The site on this bacterial DUF433 domain-containing protein posed a problem of mixed chemistry. Aromatic and aliphatic side chains lay among charged and polar ones on a largely helical surface, so a binder had to shield the greasy groups from water without burying charges that had no partner. All structures and outcomes here were computational predictions, and none was measured at the bench.

The target sequence was: MRRATSNAYNKLIKLAFEEQKLMFNNSSIISVSPDVMGGTPVFAGTRVPVQTLLDYLKAGESINDFLDGFPTVTREQVIAFLEEAGNNLVSMVA

The starting design, a 91-residue minibinder, was: SEALDKLMKLMTRRSLEFLEERIDELVEILEGNPNLSPEEMARKFAKKHGLNSFQTFIAALAFAGAEHYLAEGVKSPKEAFRIAREAIRAQ

This is the structural model for those sequences.
Amino acid sequence: MRRATSNAYNKLIKLAFEEQKLMFNNSSIISVSPDVMGGTPVFAGTRVPVQTLLDYLKAGESINDFLDGFPTVTREQVIAFLEEAGNNLVSMVA
Amino acid sequence: SEALDKLMKLMTRRSLEFLEERIDELVEILEGNPNLSPEEMARKFAKKHGLNSFQTFIAALAFAGAEHYLAEGVKSPKEAFRIAREAIRAQ
């Protein structure tokens, strides 16, 4: 049931976004913590920034080259991240 | 964190733009499915367009907001969606 008072819809939005933030923070793919790289998104369980993967790809390097350089990151994490990011971007582009 | 906040704001803005471009379809789903919850309507829309989980989350909030504002007396579904979209954007 989604009926709420006029204040309750705004409270629903706020709580829902806080839950989304917690899901991103607890993702098996990406971790965000102030204790790691000042809150820079990293692959979960590592100190490797997601941006580092993006920089490798922009430079023309392969996923294999990235994984060789950053062995704490799994291939599954990289593929899952690219699928989620790709789906988000494709679905959002008009 | 600041990076996560920026990412979520970008994804929210783009998701809302996608919904706005398809407002006639959202209205058709809302009016045609009085027995579906906002989440069910969002999943229906998401399946048709191949939306990811975050876009589906935003769509569900939009349907819930549209129902909320219609129940408060907003006279058209398009206006109810517009008000819902602005409330979502303000996060």
């Amino acid at each position: 049931m989604r009926r709420a008072t006029s204040n309750a819809y705004n409270k629903l939005i706020k709580l829902a976004f806080e839950e989304q933030k917690l899901m991103f923070n607890n993702s098996s793919i990406i971790s965000v913590s102030p204790d790691v790289m000042g809150g820079t998104p990293v692959f979960a369980g590592t100190r490797v920034p997601v941006q580092t993967l993006l920089d490798y790809l922009k430079a023309g390097e392969s996923i294999n080259d990235f994984l060789d350089g950053f062995p704490t990151v799994t291939r599954e994490q990289v593929i899952a991240f690219l699928e989620e990011a790709g789906n988000n971007l494709v679905s959002m582009v008009a | 964190s600041e990076a996560l906040d920026k990412l979520m704001k970008l994804m929210t803005r783009r998701s809302l733009e996608f919904l706005e471009e398809r407002i006639d379809e959202l209205v058709e789903i809302l009016e045609g499915n009085p027995n579906l919850s906002p989440e069910e309507m969002a999943r229906k829309f998401a399946k048709k367009h191949g939306l990811n989980s975050f876009q589906t989350f935003i769509a569900a909030l939009a349907f819930a907001g549209a129902e909320h504002y219609l129940a408060e007396g907003v006279k058209s579904p398009k206006e109810a969606f517009r008000i819902a979209r602005e409330a979502i954007r303000a996060q």

At the outset, binder helix 1 lay against target F17, Q20, K21 and F24, while binder helices 3 and 4 gathered around target Y9 and F17. Each round mutated the binder and compared the variant with the working design, the best found up to then.

In round 1, A3->Q and S53->K together brought a gain in predicted affinity. Near the start of helix 1, binder A3 had rested on target P41, and the longer glutamine lay against target T40. In helix 3, binder S53 had only grazed target E84, whereas the lysine formed a salt bridge with it and made backbone hydrogen bonds to target E83 and E84. A positive charge plausibly suited this acidic patch, although the round could not divide the credit. Both mutations entered the working design.

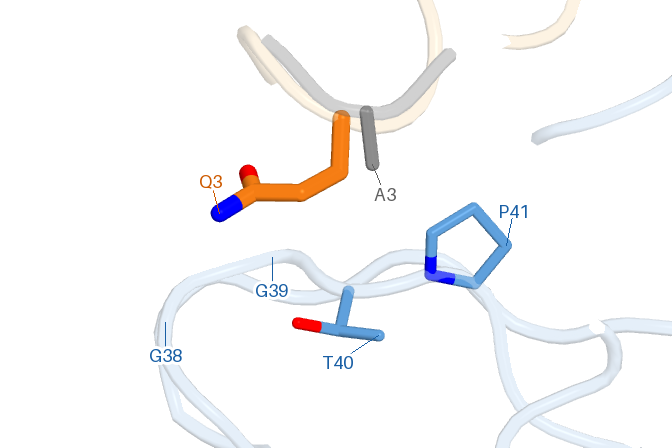
A3->Q beside target G38, G39, T40 and P41, with the old side chain gray, the new one orange and target residues blue. Dashes in these pictures mark polar contacts in a single prediction; the text follows the consensus of the predictions, so the two can differ.

For the R14->Y, L61->F variant of round 2, binding probably deteriorated. Binder R14, in helix 1, had skimmed target N88, M92 and V93, and the tyrosine leaned on target K58 instead. In helix 3, binder L61 had touched target F17; the phenylalanine lay among target Y9, L12, I13 and A16 and kept the backbone hydrogen bond to Y9. Binder L10 and M11, however, both lost target L89, which may have outweighed the new packing. Neither mutation was kept.

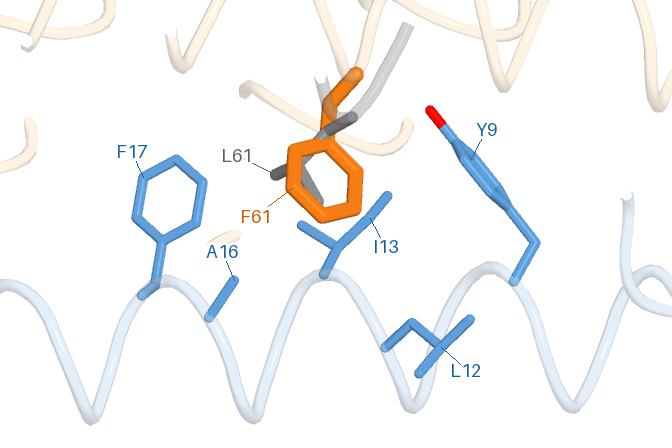
L61->F with target Y9, L12, I13, A16 and F17.

In round 3, L10->K yielded a binder predicted to grip less firmly than the working design. The leucine, in helix 1, had covered target L89, but the lysine found no lasting partner. The binder settled differently, and its M11 left target A85 and L89. Trading a hydrophobic contact for an unpaired charge was the likely cost, and the mutation was set aside.

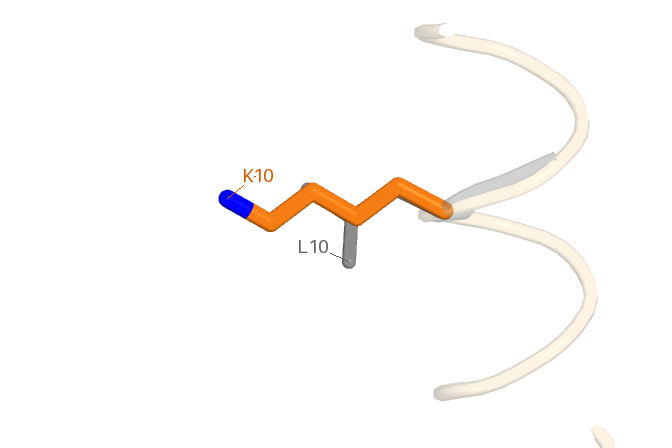
L10->K, with the old binder superposed on the new pose and no target residue near enough to draw.

In round 4, L61->F alone left the binder no more or less sticky in the prediction. The ring again exchanged target F17 for Y9, L12, I13 and A16, while binder A84 and A87 lost target Y9, so gains and losses may have cancelled. The comparison with round 2 pointed to R14->Y as the liability in that pair. The working design was unchanged.

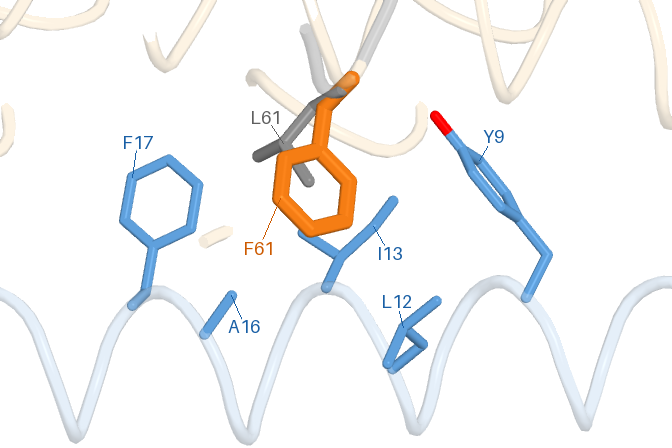
L61->F among target Y9, L12, I13, A16 and F17.

As a result of L10->K, R14->Y and T56->S in round 5, predicted affinity was neither gained nor lost. Binder K10 gave up the leucine's contact with target L89 and just brushed target Q51, and binder Y14 lay against target N87. Position 56, in binder helix 3, had no persistent contact as either threonine or serine. The contacts did not explain why the penalty of L10->K alone had disappeared. None of the mutations was retained.

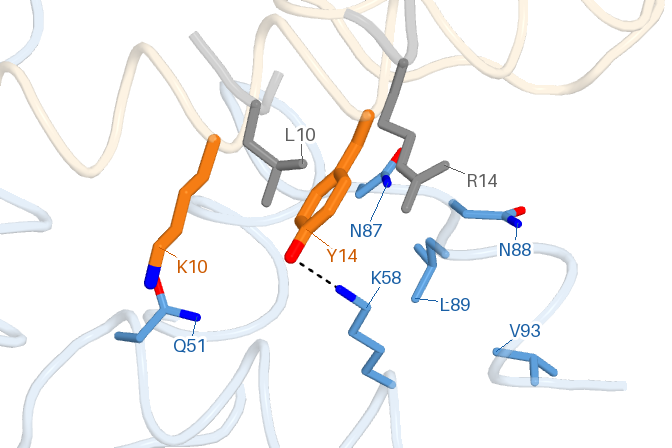
R14->Y and L10->K with target Q51, K58, N87, N88, L89 and V93.

For the L7->I variant of round 6, binding probably weakened. The isoleucine kept the leucine's contact with target P41 and added target V50, but farther along helix 1, binder L10 and M11 lost target L89. Isoleucine branches next to the backbone, and that shape may have nudged the helix off its seat. The leucine stayed.

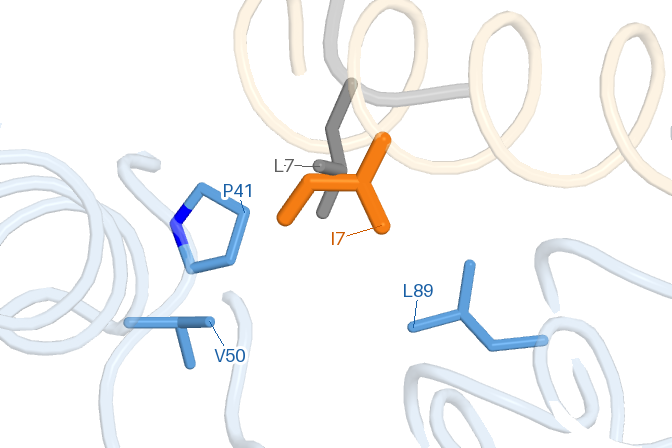
L7->I with target P41, V50 and L89.

In round 7, T12->I gave a binder expected to hold the target far less firmly. Binder T12, in helix 1, had rested against target F17; with isoleucine there, the complex could not be placed reliably and no new contacts could be read. Crowding by the larger side chain was one possible cause. The threonine was retained.

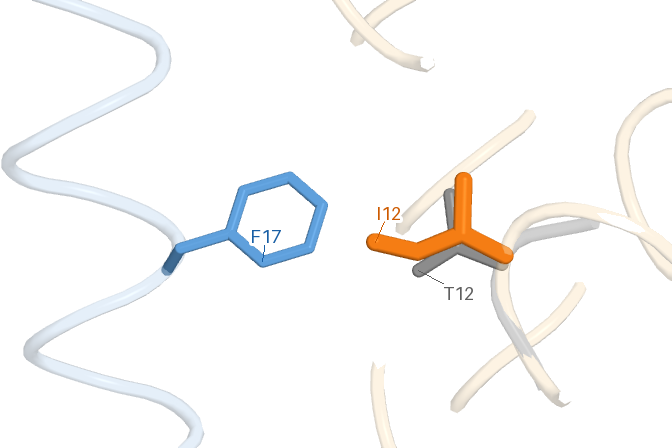
T12->I near target F17, with the variant superposed on the earlier design's pose.

In round 8, the reversion Q3->A rendered the binder less sticky in the model. The glutamine's contact with target T40 vanished, and the alanine made no regular contact in its place. Binder S1 also lost its hydrogen bond to the backbone of target G39, and binder L10 left target L89. Because binder K53 was still present, this supported a contribution from Q3 itself, perhaps in steadying the start of helix 1. Q3 remained.

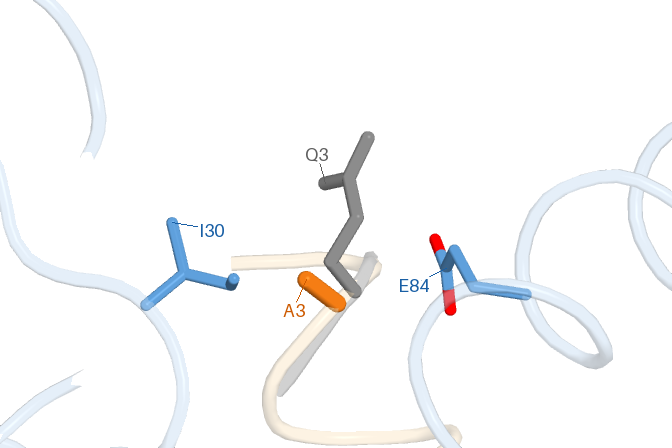
Q3->A with target I30 and E84, the old binder superposed on the new pose.

As a result of R14->Y, T56->S and L61->F in round 9, predicted affinity fell. Binder Y14 reached target K58 and N87, binder F61 again lay among target Y9, L12, I13 and A16, and binder S56 stayed clear of the target. As in round 2, binder L10 and M11 lost target L89, so adding the serine did not rescue that pair. The variant was dropped.

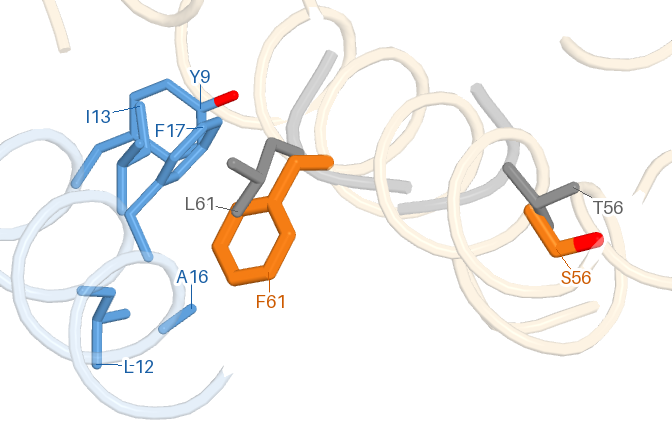
L61->F and T56->S with target Y9, L12, I13, A16 and F17.

For the A64->F, H68->M variant of round 10, binding probably persisted unchanged. Both positions lay in binder helix 3. A64 had scarcely reached target Y9, and the phenylalanine met target L12. The methionine preserved the histidine's packing against target T5 and Y9 but could not replace its hydrogen bond to the T5 backbone. Added hydrophobic contact may have merely offset the losses, which included that of binder F54 with target F24. Neither mutation was adopted.

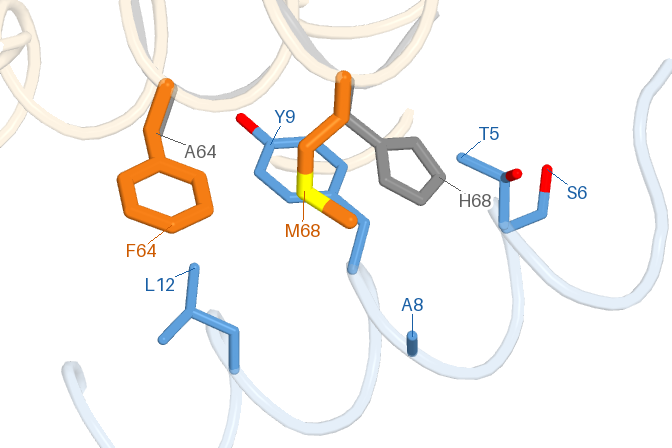
H68->M and A64->F with target T5, S6, A8, Y9 and L12.

In round 11, L10->K, R14->Y and L61->F yielded a binder predicted to grip far more firmly than the working design. The binder took up a new position, with its M11 moving from target A85 and L89 to L54. Binder K10, in place of the leucine that had covered target L89, lay along target Q51 and formed a salt bridge with target D55. Binder Y14, replacing a loosely engaged arginine, lay against target L54 and K58 and hydrogen-bonded to the same D55. Binder F61 left target F17 for a hydrophobic pocket formed by target L12, I13, A16, M92 and V93.

The mutations evidently depended on one another. L10->K had been unfavorable alone, yet it was all that separated this variant from that of round 2. The likely explanation was that the new arrangement gave the lysine an acidic partner and enclosed the phenylalanine more fully. All three were carried forward.

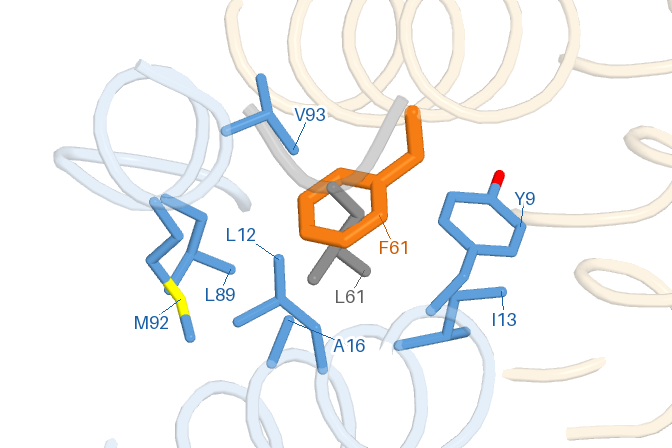
L61->F with target Y9, L12, I13, A16, L89, M92 and V93.

In round 12, E39->A and F61->L made the binder far less sticky by prediction. Binder E39, in helix 2, had lain against target V90 and S91, while the alanine had no stable contact in this variant. The leucine withdrew from the pocket that F61 had filled and returned to target F17. The binder moved, breaking the salt bridge between its K10 and target D55. The ring may have been anchoring the whole arrangement, but this round alone could not assign blame. Both mutations were discarded.

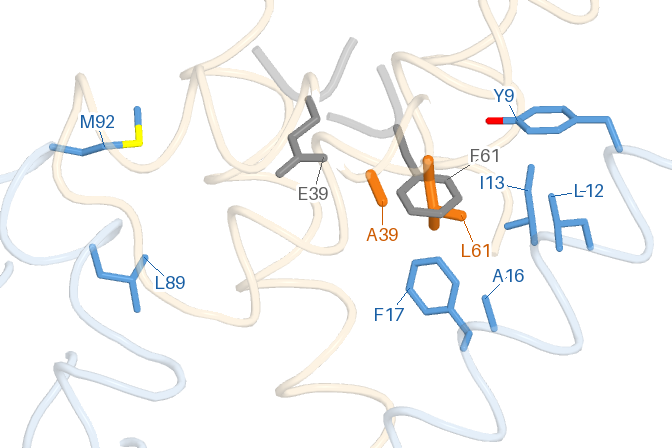
F61->L and E39->A with target Y9, L12, I13, A16, F17, L89 and M92.

As a result of K10->Y and T12->S in round 13, much predicted affinity was lost. Binder Y10 touched target L54 but, being uncharged, could not keep the salt bridge to target D55. Binder Y14 also lost both L54 and D55, as though displaced by the neighboring ring. Binder S12 still touched target F17, as the threonine had, which made position 10 the likelier, though unproven, cause. The working design stood.

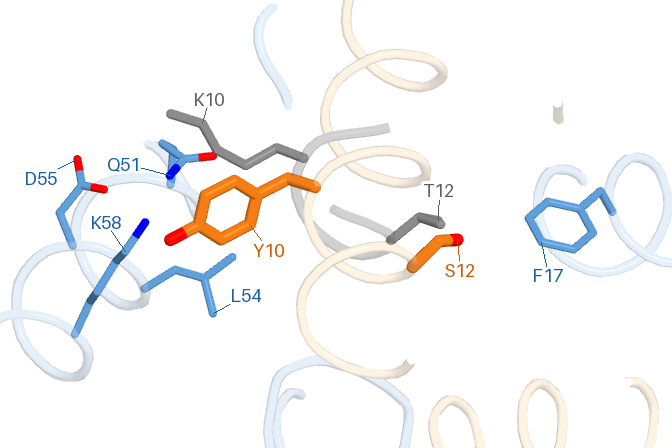
K10->Y and T12->S with target F17, Q51, L54, D55 and K58.

For the F61->I, A64->K variant of round 14, binding probably deteriorated sharply. The isoleucine lay against target Y9 and F17, outside the pocket that the phenylalanine had occupied. Binder A64 had by now been resting on target V93, and the lysine met target L12 instead. Binder M11 and Y14 both lost target L54. Removing the ring or putting a long, charged side chain on a hydrophobic surface could each have been responsible. Neither change was kept.

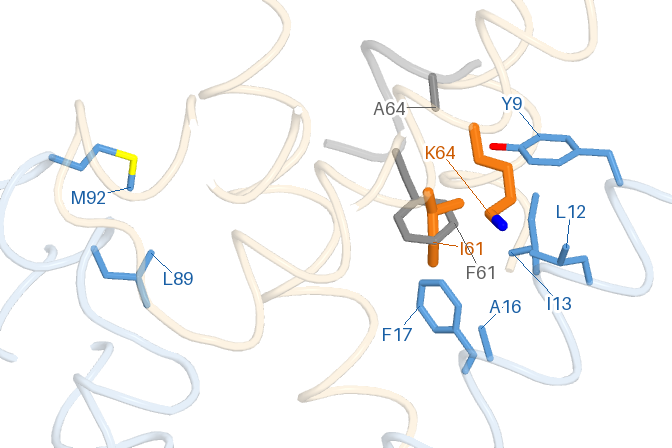
F61->I and A64->K with target Y9, L12, I13, A16, F17, L89 and M92.

In round 15, F57->I and Q91->V produced a binder with a much looser predicted grip. Binder F57, in helix 3, had bridged target A16, F17, G86 and L89, and the isoleucine held none of them. At the binder's C-terminus, the valine touched target I13, K14 and F17 just as the glutamine had. Binder P38 and E39 also lost their hold on target V90, S91 and V93. The missing ring at position 57 was the more plausible cause, although it was not tested alone. The variant was rejected.

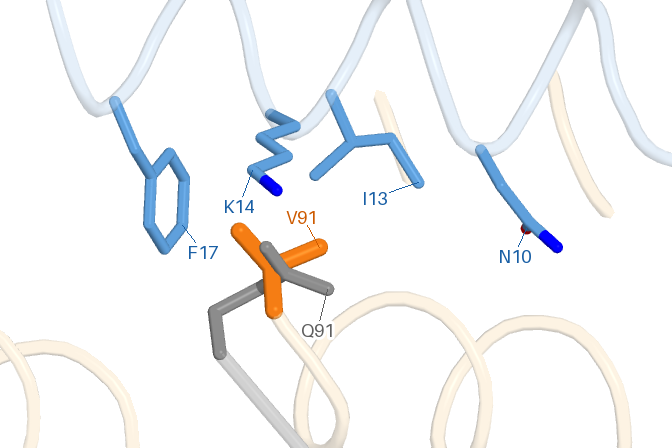
Q91->V with target N10, I13, K14 and F17.

In round 16, M8->W and T56->A left the modelled binder far less sticky. Binder M8, in helix 1, had fitted among target F17, Q20, K21 and F24. The tryptophan lost F17, and the nearby salt bridge from binder D5 to target K21 broke. Binder T56 had come to rest on target V90, a contact the alanine did not keep. Excess bulk at one position, too little at the other, or both could have accounted for the result. Neither mutation was carried on.

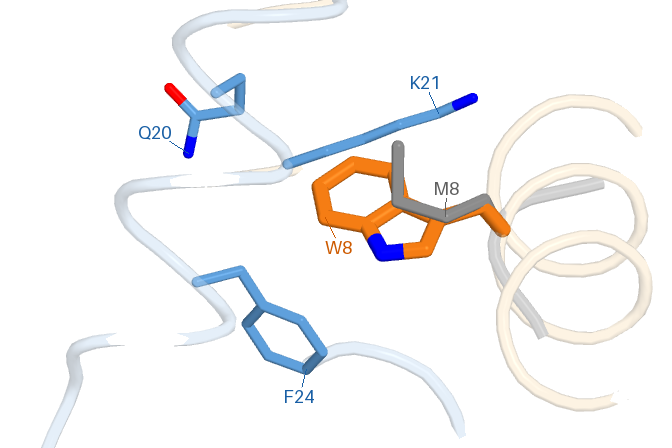
M8->W with target Q20, K21 and F24, the old binder superposed on the new pose.

As a result of M8->F, T12->V and A87->V in round 17, predicted affinity dropped steeply. Binder F8 kept the methionine's partners, binder V12 only grazed target F17, and V87, in binder helix 4, leaned on target I13 where the alanine had hardly reached. The salt bridges from binder D5 to target K21 and from binder K10 to target D55 were both lost. The substitutions may have unseated helix 1, but none could be singled out, and all were dropped.

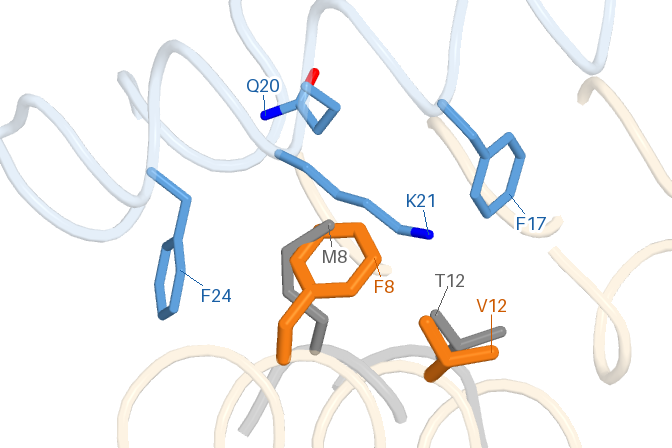
M8->F and T12->V with target F17, Q20, K21 and F24.

For the E39->A variant of round 18, binding probably improved greatly. The glutamate had lain against target V90 and S91. The alanine nestled against target V90, V93 and A94 and made a backbone-to-backbone hydrogen bond with V93, while binder S37 gained contact with target A94. Removing a long, charged side chain apparently let helix 2 close on the target's hydrophobic C-terminus. This also implicated F61->L in the predicted loss of round 12. The mutation was kept.

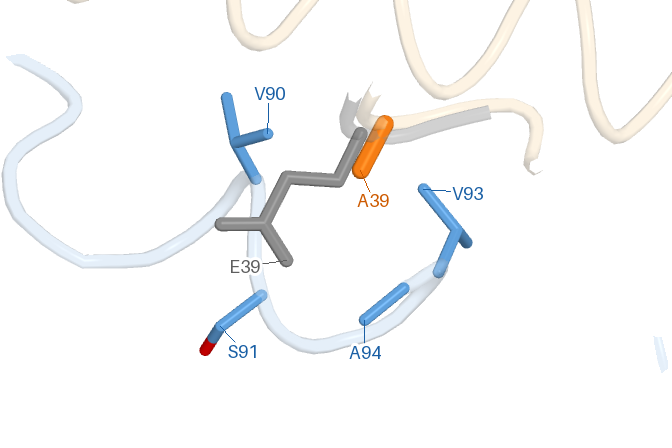
E39->A with target V90, S91, V93 and A94.

That variant was the best design overall, carrying A3->Q, L10->K, R14->Y, E39->A, S53->K and L61->F. It had a confidently modelled interface and was predicted to bind far better than the starting design.

Its sequence was: SEQLDKLMKKMTRYSLEFLEERIDELVEILEGNPNLSPAEMARKFAKKHGLNKFQTFIAAFAFAGAEHYLAEGVKSPKEAFRIAREAIRAQ

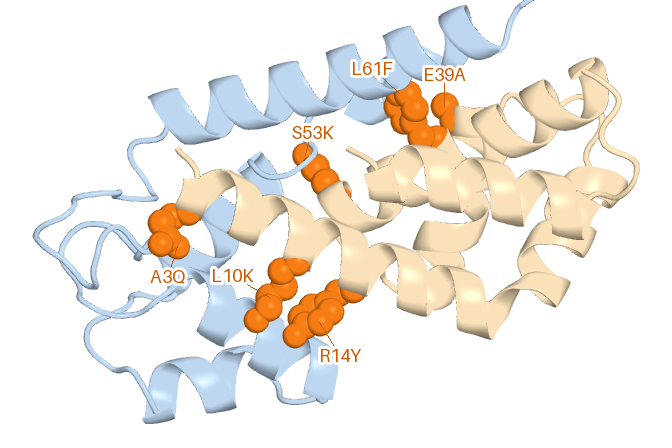
The whole final complex, with the target pale blue, the binder pale orange and the side chains that differ from the start as orange spheres.

Taken together, the predictions favored a hydrophobic core with an aromatic ring at binder position 61, filling the pocket of target L12, I13, A16, M92 and V93, and probably another at 57, spanning target F17 and L89. Along helix 1 they favored glutamine at 3, leucine at 7, a flexible methionine at 8 against target F17 and F24, and threonine at 12. Small residues suited the target's C-terminus, clearly so for alanine at binder 39 and more tentatively at 64. Around this core, the favored charges had partners: binder D5 with target K21, binder E17 with target K58, binder K53 finally with target E83, and binder K10 with target D55, which also hydrogen-bonded to binder Y14. K10, Y14 and F61 were favored as a set, and no smaller combination tried gave a predicted gain.

The predictions disfavored isoleucine at binder 7 or 12, leucine in place of the established F61, a lysine at 10 with no acid to meet, and glutamate at 39. Aromatic residues at binder 8 or 10 and isoleucine at 57 or 61 also looked unfavorable, although each was seen only alongside other mutations.